The binder covers a mostly polar surface of the bacterial pyrophosphatase PpaX, formed by loops and parts of helices. Aspartates and arginines lie there alongside aromatic and aliphatic side chains. The binder is a 63-residue miniprotein with two helices and a short C-terminal loop.

Target sequence: MHAIFHHAQAVLFDLDGTLVETGIDFSRLRAATLQLIAEYGVDTLPLQDLDALGAVEKAVEVLRSAGRAEESTDLRTRAFARLQAMEMAYCAAPRPVPGVYDLLNALKEQNARIGIITRNDRRVSLNTLEQLQIPYDLLVSRDDVEKVKPHPQHVTVALERWEIAPERCVVVGDYWMDVEAGRAAGCCTVGIWRLDVPINPFRNHPPDLLVRELRELL

Starting binder sequence: MTIEEKIYLILTIMLAIIEALKDMVKNGEIGKNDKELLKELDDLEKEVDKEYDKYDRRQRFGN

Backbone model:
Amino acid sequence: MHAIFHHAQAVLFDLDGTLVETGIDFSRLRAATLQLIAEYGVDTLPLQDLDALGAVEKAVEVLRSAGRAEESTDLRTRAFARLQAMEMAYCAAPRPVPGVYDLLNALKEQNARIGIITRNDRRVSLNTLEQLQIPYDLLVSRDDVEKVKPHPQHVTVALERWEIAPERCVVVGDYWMDVEAGRAAGCCTVGIWRLDVPINPFRNHPPDLLVRELRELL
Amino acid sequence: MTIEEKIYLILTIMLAIIEALKDMVKNGEIGKNDKELLKELDDLEKEVDKEYDKYDRRQRFGN
């Protein structure tokens, strides 16, 4: 085990891109959502900078502001159902990241709590974790917290539940949002700069430890 | 590739080039650690990085 874990009582992991590969095509999710929004006559040009969920929330606001509250509710219902179905389809055959079982089993032997913090849907996340038999103690999905990473609440919700001091927690992820959430919560941070990613995602958010592969943490 | 994907690729390449140029200035390959040139490259990097982050977030927002 890497020395960064020697005193850890909790380790919080990002899911997609860190522990597993789900294959979710976020640009397709976004495109499907924008197409659905356009069916309600909402201009999608101002929504181009938003992800799928952000685009839905903005479109609902536009419809509601225009006195079209029934349509805004209908759009939201259809959009969330479509997003959940697409995410579930993409996650039909997830793959584990090399070394994930060895690392998580080593943390279990150390009696460290294993938490998962993700911006993915709760049901999609649970299905992925069950399908791959990923050992964990707590899942904090986008549906389980008011403010998702990079906000520190995504981390502190888990720590408060376990009554674990942030100094005894390590946050691990493959994107700057993971490191920033951990830093803002007062945790030690590990960034995984994946071999297939050309630009260091942590260049403006330096973690306490930077590795290129999950196995480097063993 | 979509126009958005092309822009993201261009911004990725620009950041890689700026980083390489900064290293060459520091190594003396161009400009012998020229502080004004490094400052200009840093300023350019900040501007490109703002746009890169915008497109990068669109591609990776599901983590």

The structures and effects described here are a model's predictions, plausible but untested by experiment. Each mutant is made from and compared with the template, the best design so far.

## Mutant 1: E4W+R58Y

The E4W+R58Y mutant is less likely to bind, by the model. In the template, Glu4 on helix 1 forms a salt bridge with target Arg30, while Arg58 on helix 2 lies near that arginine and pairs with target Asp49. Losing these charge pairs may be the cause, but the mutant cannot be placed reliably, and neither mutation can be blamed alone.

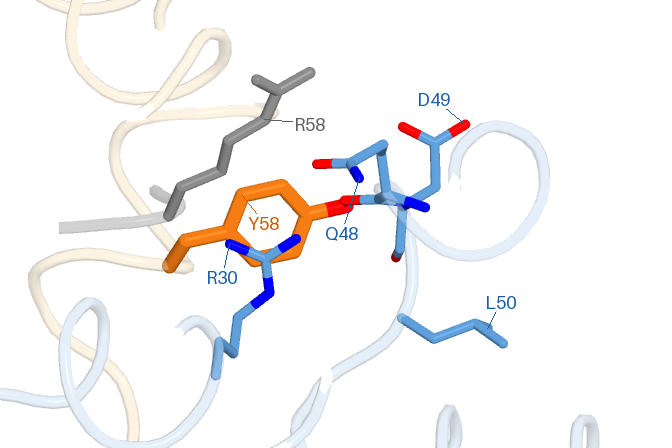
R58Y near target Arg30, Gln48 and Asp49, with the old side chain gray, the new one orange and target residues blue. Here and below, any dashes link polar atoms that lie close in one sampled model; the text follows the consensus of the predictions, so the two can differ.

## Mutant 2: D56N

Predicted affinity falls with D56N. Asp56, on binder helix 2, lies against target Tyr175 and hydrogen-bonds to it. The mutant's binding geometry is uncertain, but asparagine is nearly the same size, which suggests that the charged carboxylate makes the better partner for the tyrosine.

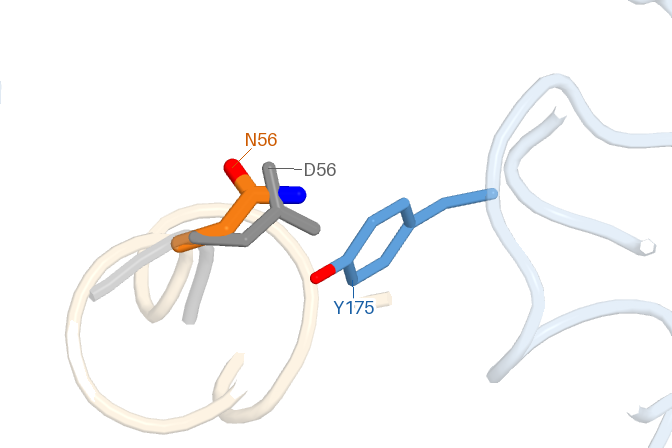
D56N beside target Tyr175, with the mutant laid onto the template's pose.

## Mutant 3: D53Q+K54N

D53Q+K54N is expected to give a weaker binder. On the template's helix 2, Asp53 forms a salt bridge with target Arg203, and Lys54 rests against target Asp49. Neutral amides would give up this charge complementarity, although the model offers no dependable arrangement to confirm that explanation.

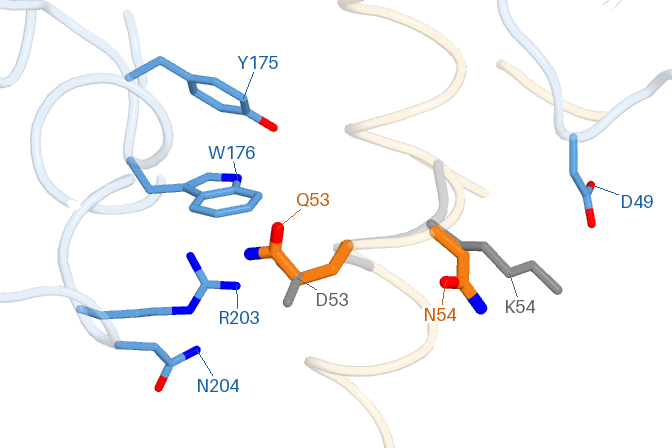
D53Q and K54N laid onto the template's pose, near target Asp49, Trp176 and Arg203.

## Mutant 4: F61G

F61G is predicted to bind more tightly and becomes the template. Phe61, in the binder's terminal loop, packs against target Asp51 and Arg119. Glycine gives up that packing but keeps the backbone hydrogen bond to Arg119. Elsewhere, binder Glu4 loses its salt bridge to target Arg30. The contacts alone do not explain the gain; perhaps a bulky ring suits this charged site poorly, or glycine lets the loop settle with less strain.

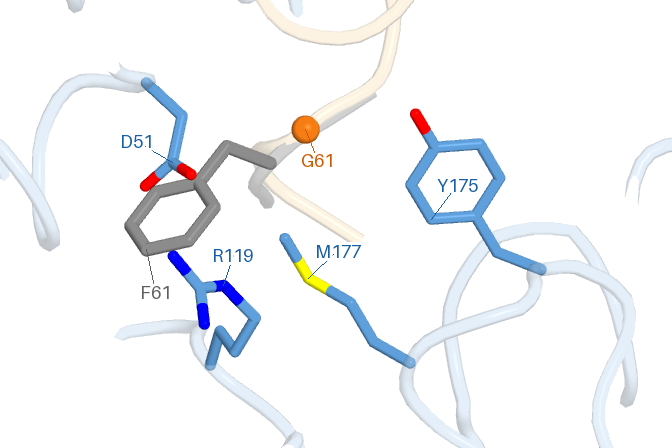
F61G among target Asp51, Arg119, Tyr175 and Met177.

## Mutant 5: N63Q

N63Q leaves predicted affinity about the same, so the template stands. The binder's last residue, Asn63, touches target Phe26 and Tyr175. The longer glutamine stays on Phe26 and exchanges the tyrosine contact for a hydrogen bond to target Asp174, apparently an even trade.

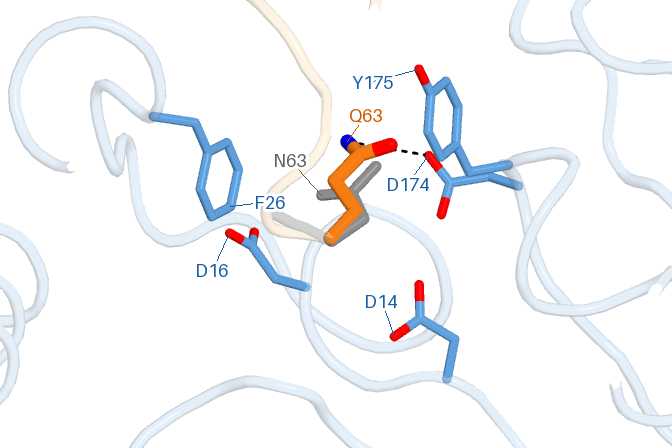
N63Q near target Phe26, Asp174 and Tyr175.

## Mutant 6: A16T+D56L

With A16T+D56L, predicted affinity is far lower. Ala16, on binder helix 1, only grazes target Ile199, whereas binder Asp56 hydrogen-bonds to target Tyr175, which a leucine side chain cannot do. The D56N result casts suspicion on position 56, but this mutant has no reliable modelled position, and the threonine may also contribute.

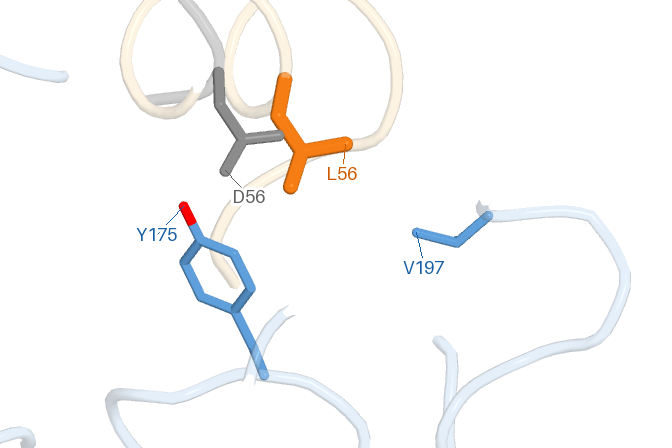
D56L with target Tyr175 and Val197.

## Mutant 7: L15E+R57I

The L15E+R57I mutant is predicted to bind much more weakly. On helix 1, Glu15 keeps leucine's contact with target Ile199 and adds a salt bridge to target Arg203. On helix 2, Ile57 touches target Met177 in place of arginine's salt bridge with target Asp51. Binder Asp49 also loses its hydrogen bond to target Asn204. The new ion pair probably cannot repay the lost interactions and the cost of setting a charge against a hydrophobic side chain, though each mutation's share is unknown.

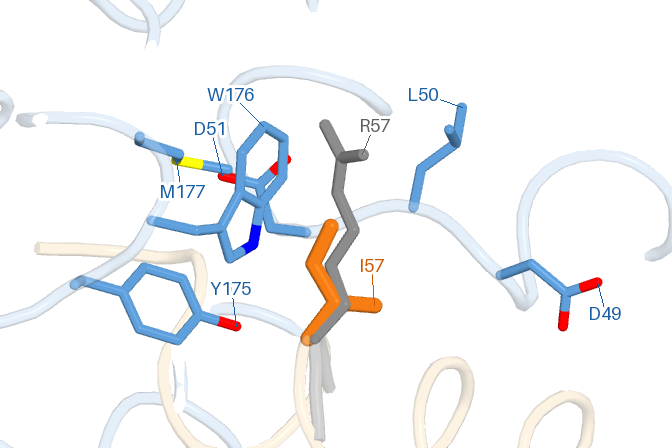
R57I near target Asp51, Trp176 and Met177.

## Mutant 8: E4D+E19F

Predicted affinity rises with E4D+E19F, and both helix 1 mutations are carried forward. Binder residue 4 makes only marginal contact with target Arg30 before and after. Glu19 has no stable partner on the target, but Phe19 packs against target Ile199, and binder Arg58 gains a contact with target Gln48. Added hydrophobic burial is a plausible cause, although the two mutations are not separated here.

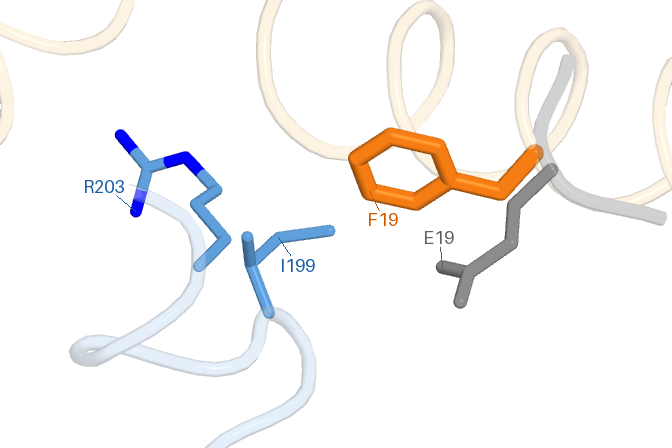
E19F beside target Ile199 and Arg203.

## Mutant 9: F19D

F19D makes binding less likely, by the model. The short, charged aspartate loses the ring's contact with target Ile199, and a new contact between binder Asn63 and target Phe26 does not compensate. This supports a preference for a hydrophobic side chain over an acidic one at position 19, and the template keeps phenylalanine.

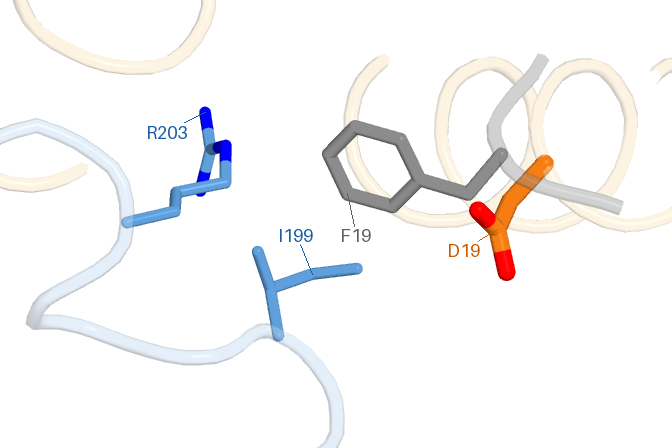
F19D beside target Ile199 and Arg203.

## Mutant 10: D23E+Q59M

D23E+Q59M is expected to bind about as well as the template and is not retained. Position 23 on helix 1 has no consistent target contact with either acid, and position 59 on helix 2 merely brushes target Phe26 and Ser27 in both forms. Binder Asn63 gains packing on target Phe26 while binder Phe19 loses it on target Ile199, with little net effect.

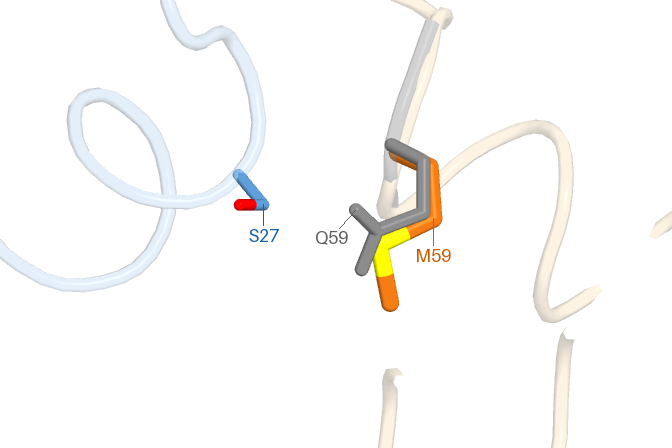
Q59M next to target Ser27.

## Mutant 11: E5L

Predicted affinity hardly moves with E5L, and Glu5 stays. Neither side chain at this helix 1 position steadily engages the target, so the leucine presumably has no target surface to bury. Binder Asn63 again picks up target Phe26 without evident benefit.

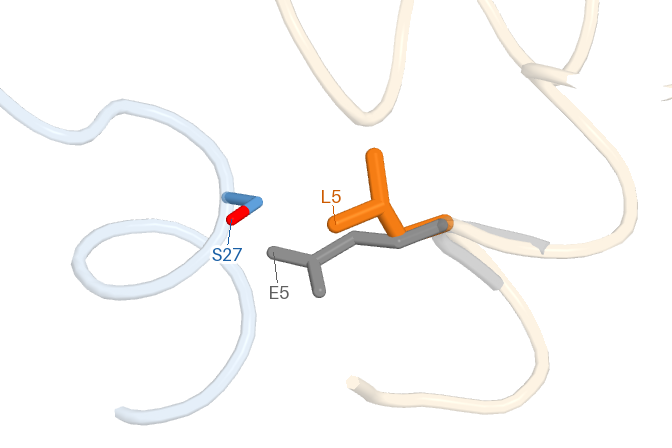
E5L with target Ser27.

## Mutant 12: R58K

By the model, R58K is about as likely to bind as the template, which remains in place. Binder Arg58 packs against target Arg30 and Gln48, hydrogen-bonds to the Gln48 backbone and forms a salt bridge with target Asp49. Lysine retains only the contact with the like-charged Arg30. The arginine's polar interactions thus seem to add little, perhaps because water competes for them.

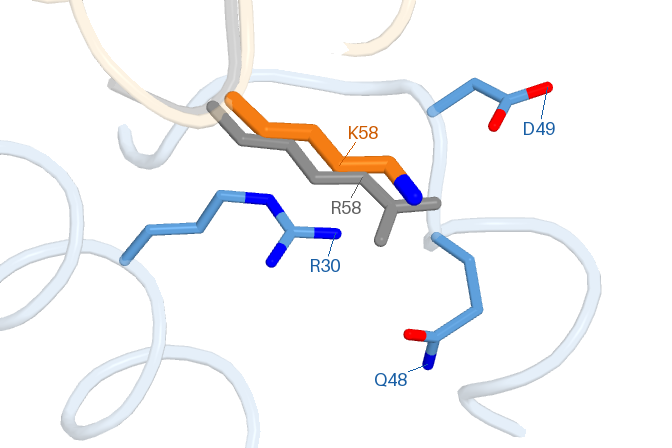
R58K among target Arg30, Gln48 and Asp49.

## Mutant 13: N63Q

On the current template, N63Q brings no appreciable change in predicted affinity and is set aside. Binder Asn63 now just skims target Phe26 and Arg119, whereas glutamine lies against target Phe26 and Tyr175 and hydrogen-bonds to target Asp174. The cost of ordering a flexible chain end may offset these added contacts.

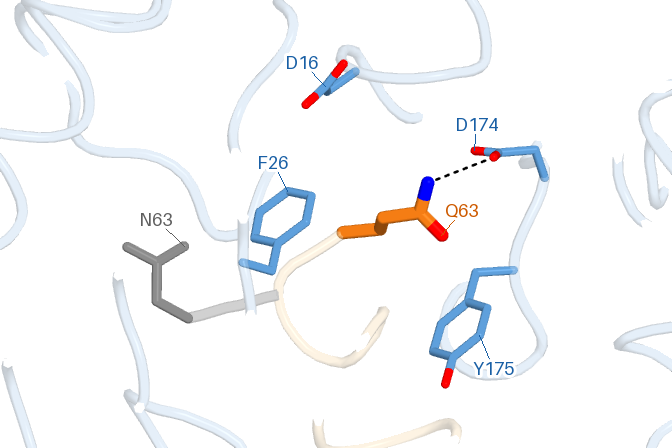
N63Q near target Phe26, Asp174 and Tyr175, with the template laid onto the mutant's pose.

## Mutant 14: G61E

G61E lowers predicted affinity. Glycine's backbone hydrogen bond to target Arg119 disappears, and the glutamate presses against target Met177 and Asp51, bringing negative charges together. Binder Arg60 also loses contact with target Val197, though binder Asp4 gains a salt bridge to target Arg30. Repulsion probably contributes, and since glycine also outperforms phenylalanine, the site may disfavor bulk as well.

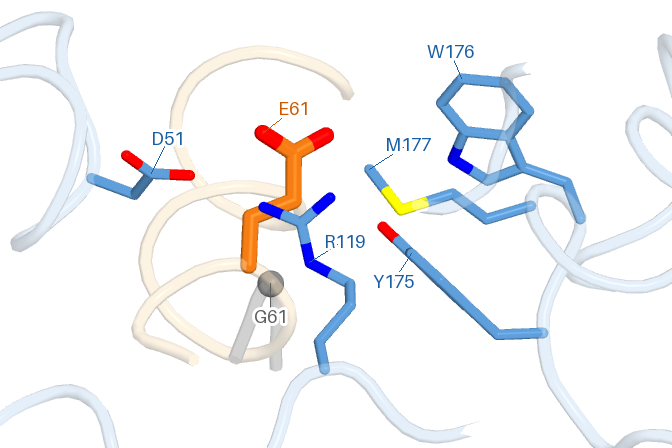
G61E near target Asp51, Arg119 and Met177.

## Mutant 15: D56V

The D56V mutant is expected to be a far weaker binder. Valine still touches target Tyr175 but cannot supply the hydrogen bond, and binder Arg60 parts from target Val197. New hydrogen bonds, from binder Arg57 to the target Asp49 backbone and from the binder Gly62 backbone to target Arg119, do not make up the loss, nor does binder Asn63 meeting target Phe26. Together with the asparagine and leucine variants, this points to a specific need for the carboxylate.

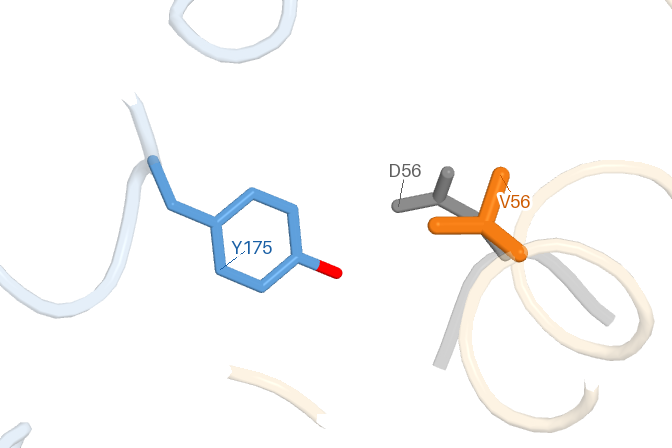
D56V beside target Tyr175.

## Mutant 16: A16L

Predicted affinity is higher with A16L, which joins the template. Where alanine scarcely reaches target Ile199, leucine extends from helix 1 to pack against it, while binder Phe19 loses its own contact there. Leucine may simply cover this hydrophobic residue more effectively from position 16.

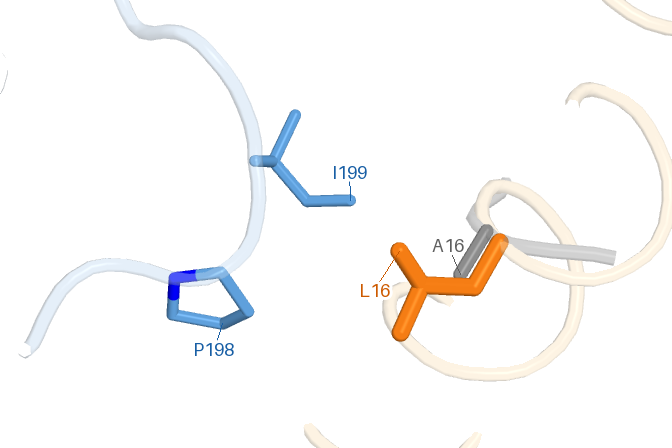
A16L beside target Pro198 and Ile199.

## What the target wants from a binder

The best design overall carries E4D+A16L+E19F+F61G and is predicted to bind far more tightly than the start, with a confidently modelled interface.

Final binder sequence: MTIDEKIYLILTIMLLIIFALKDMVKNGEIGKNDKELLKELDDLEKEVDKEYDKYDRRQRGGN

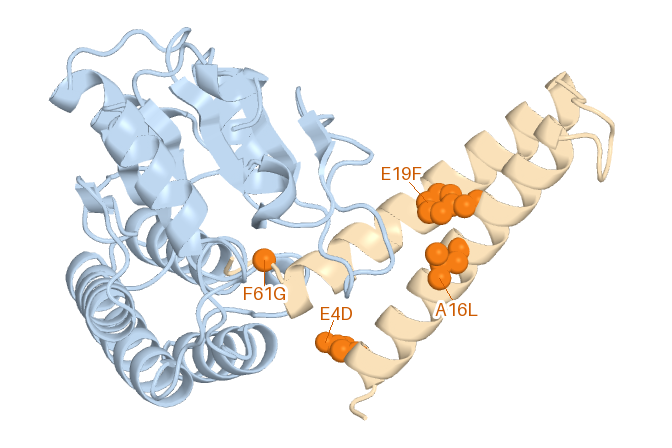
The whole final complex, with the target pale blue, the binder pale orange and side chains that differ from the start as orange spheres.

The predictions favor hydrophobic side chains on helix 1 around target Ile199. Binder Thr12, Leu15 and Leu16 cover it, with Thr12 also reaching target Pro198. Phenylalanine is preferred to aspartate at binder position 19, although its contact does not persist in the final complex.

On helix 2, they favor matched polar groups. The clearest case is binder Asp56, hydrogen-bonded to target Tyr175. Binder Asp49 and Asp53 pair with target Arg203, binder Arg57 with target Asp51, and binder Arg60 with target Asp174, while binder Tyr52 lies against target Ile199 and Arg203; none of these is tested alone. In the terminal loop, glycine suits position 61, where the backbone bonds to target Arg119.

The substitutions tried at binder positions 5, 23, 59 and 63, and lysine at 58, make little predicted difference. The changes to avoid are replacing Asp56 with a neutral residue and placing a bulky or acidic side chain at 61. The double mutants also caution, less directly, against putting charge into the hydrophobic patch or stripping helix 2 of its complementary charges.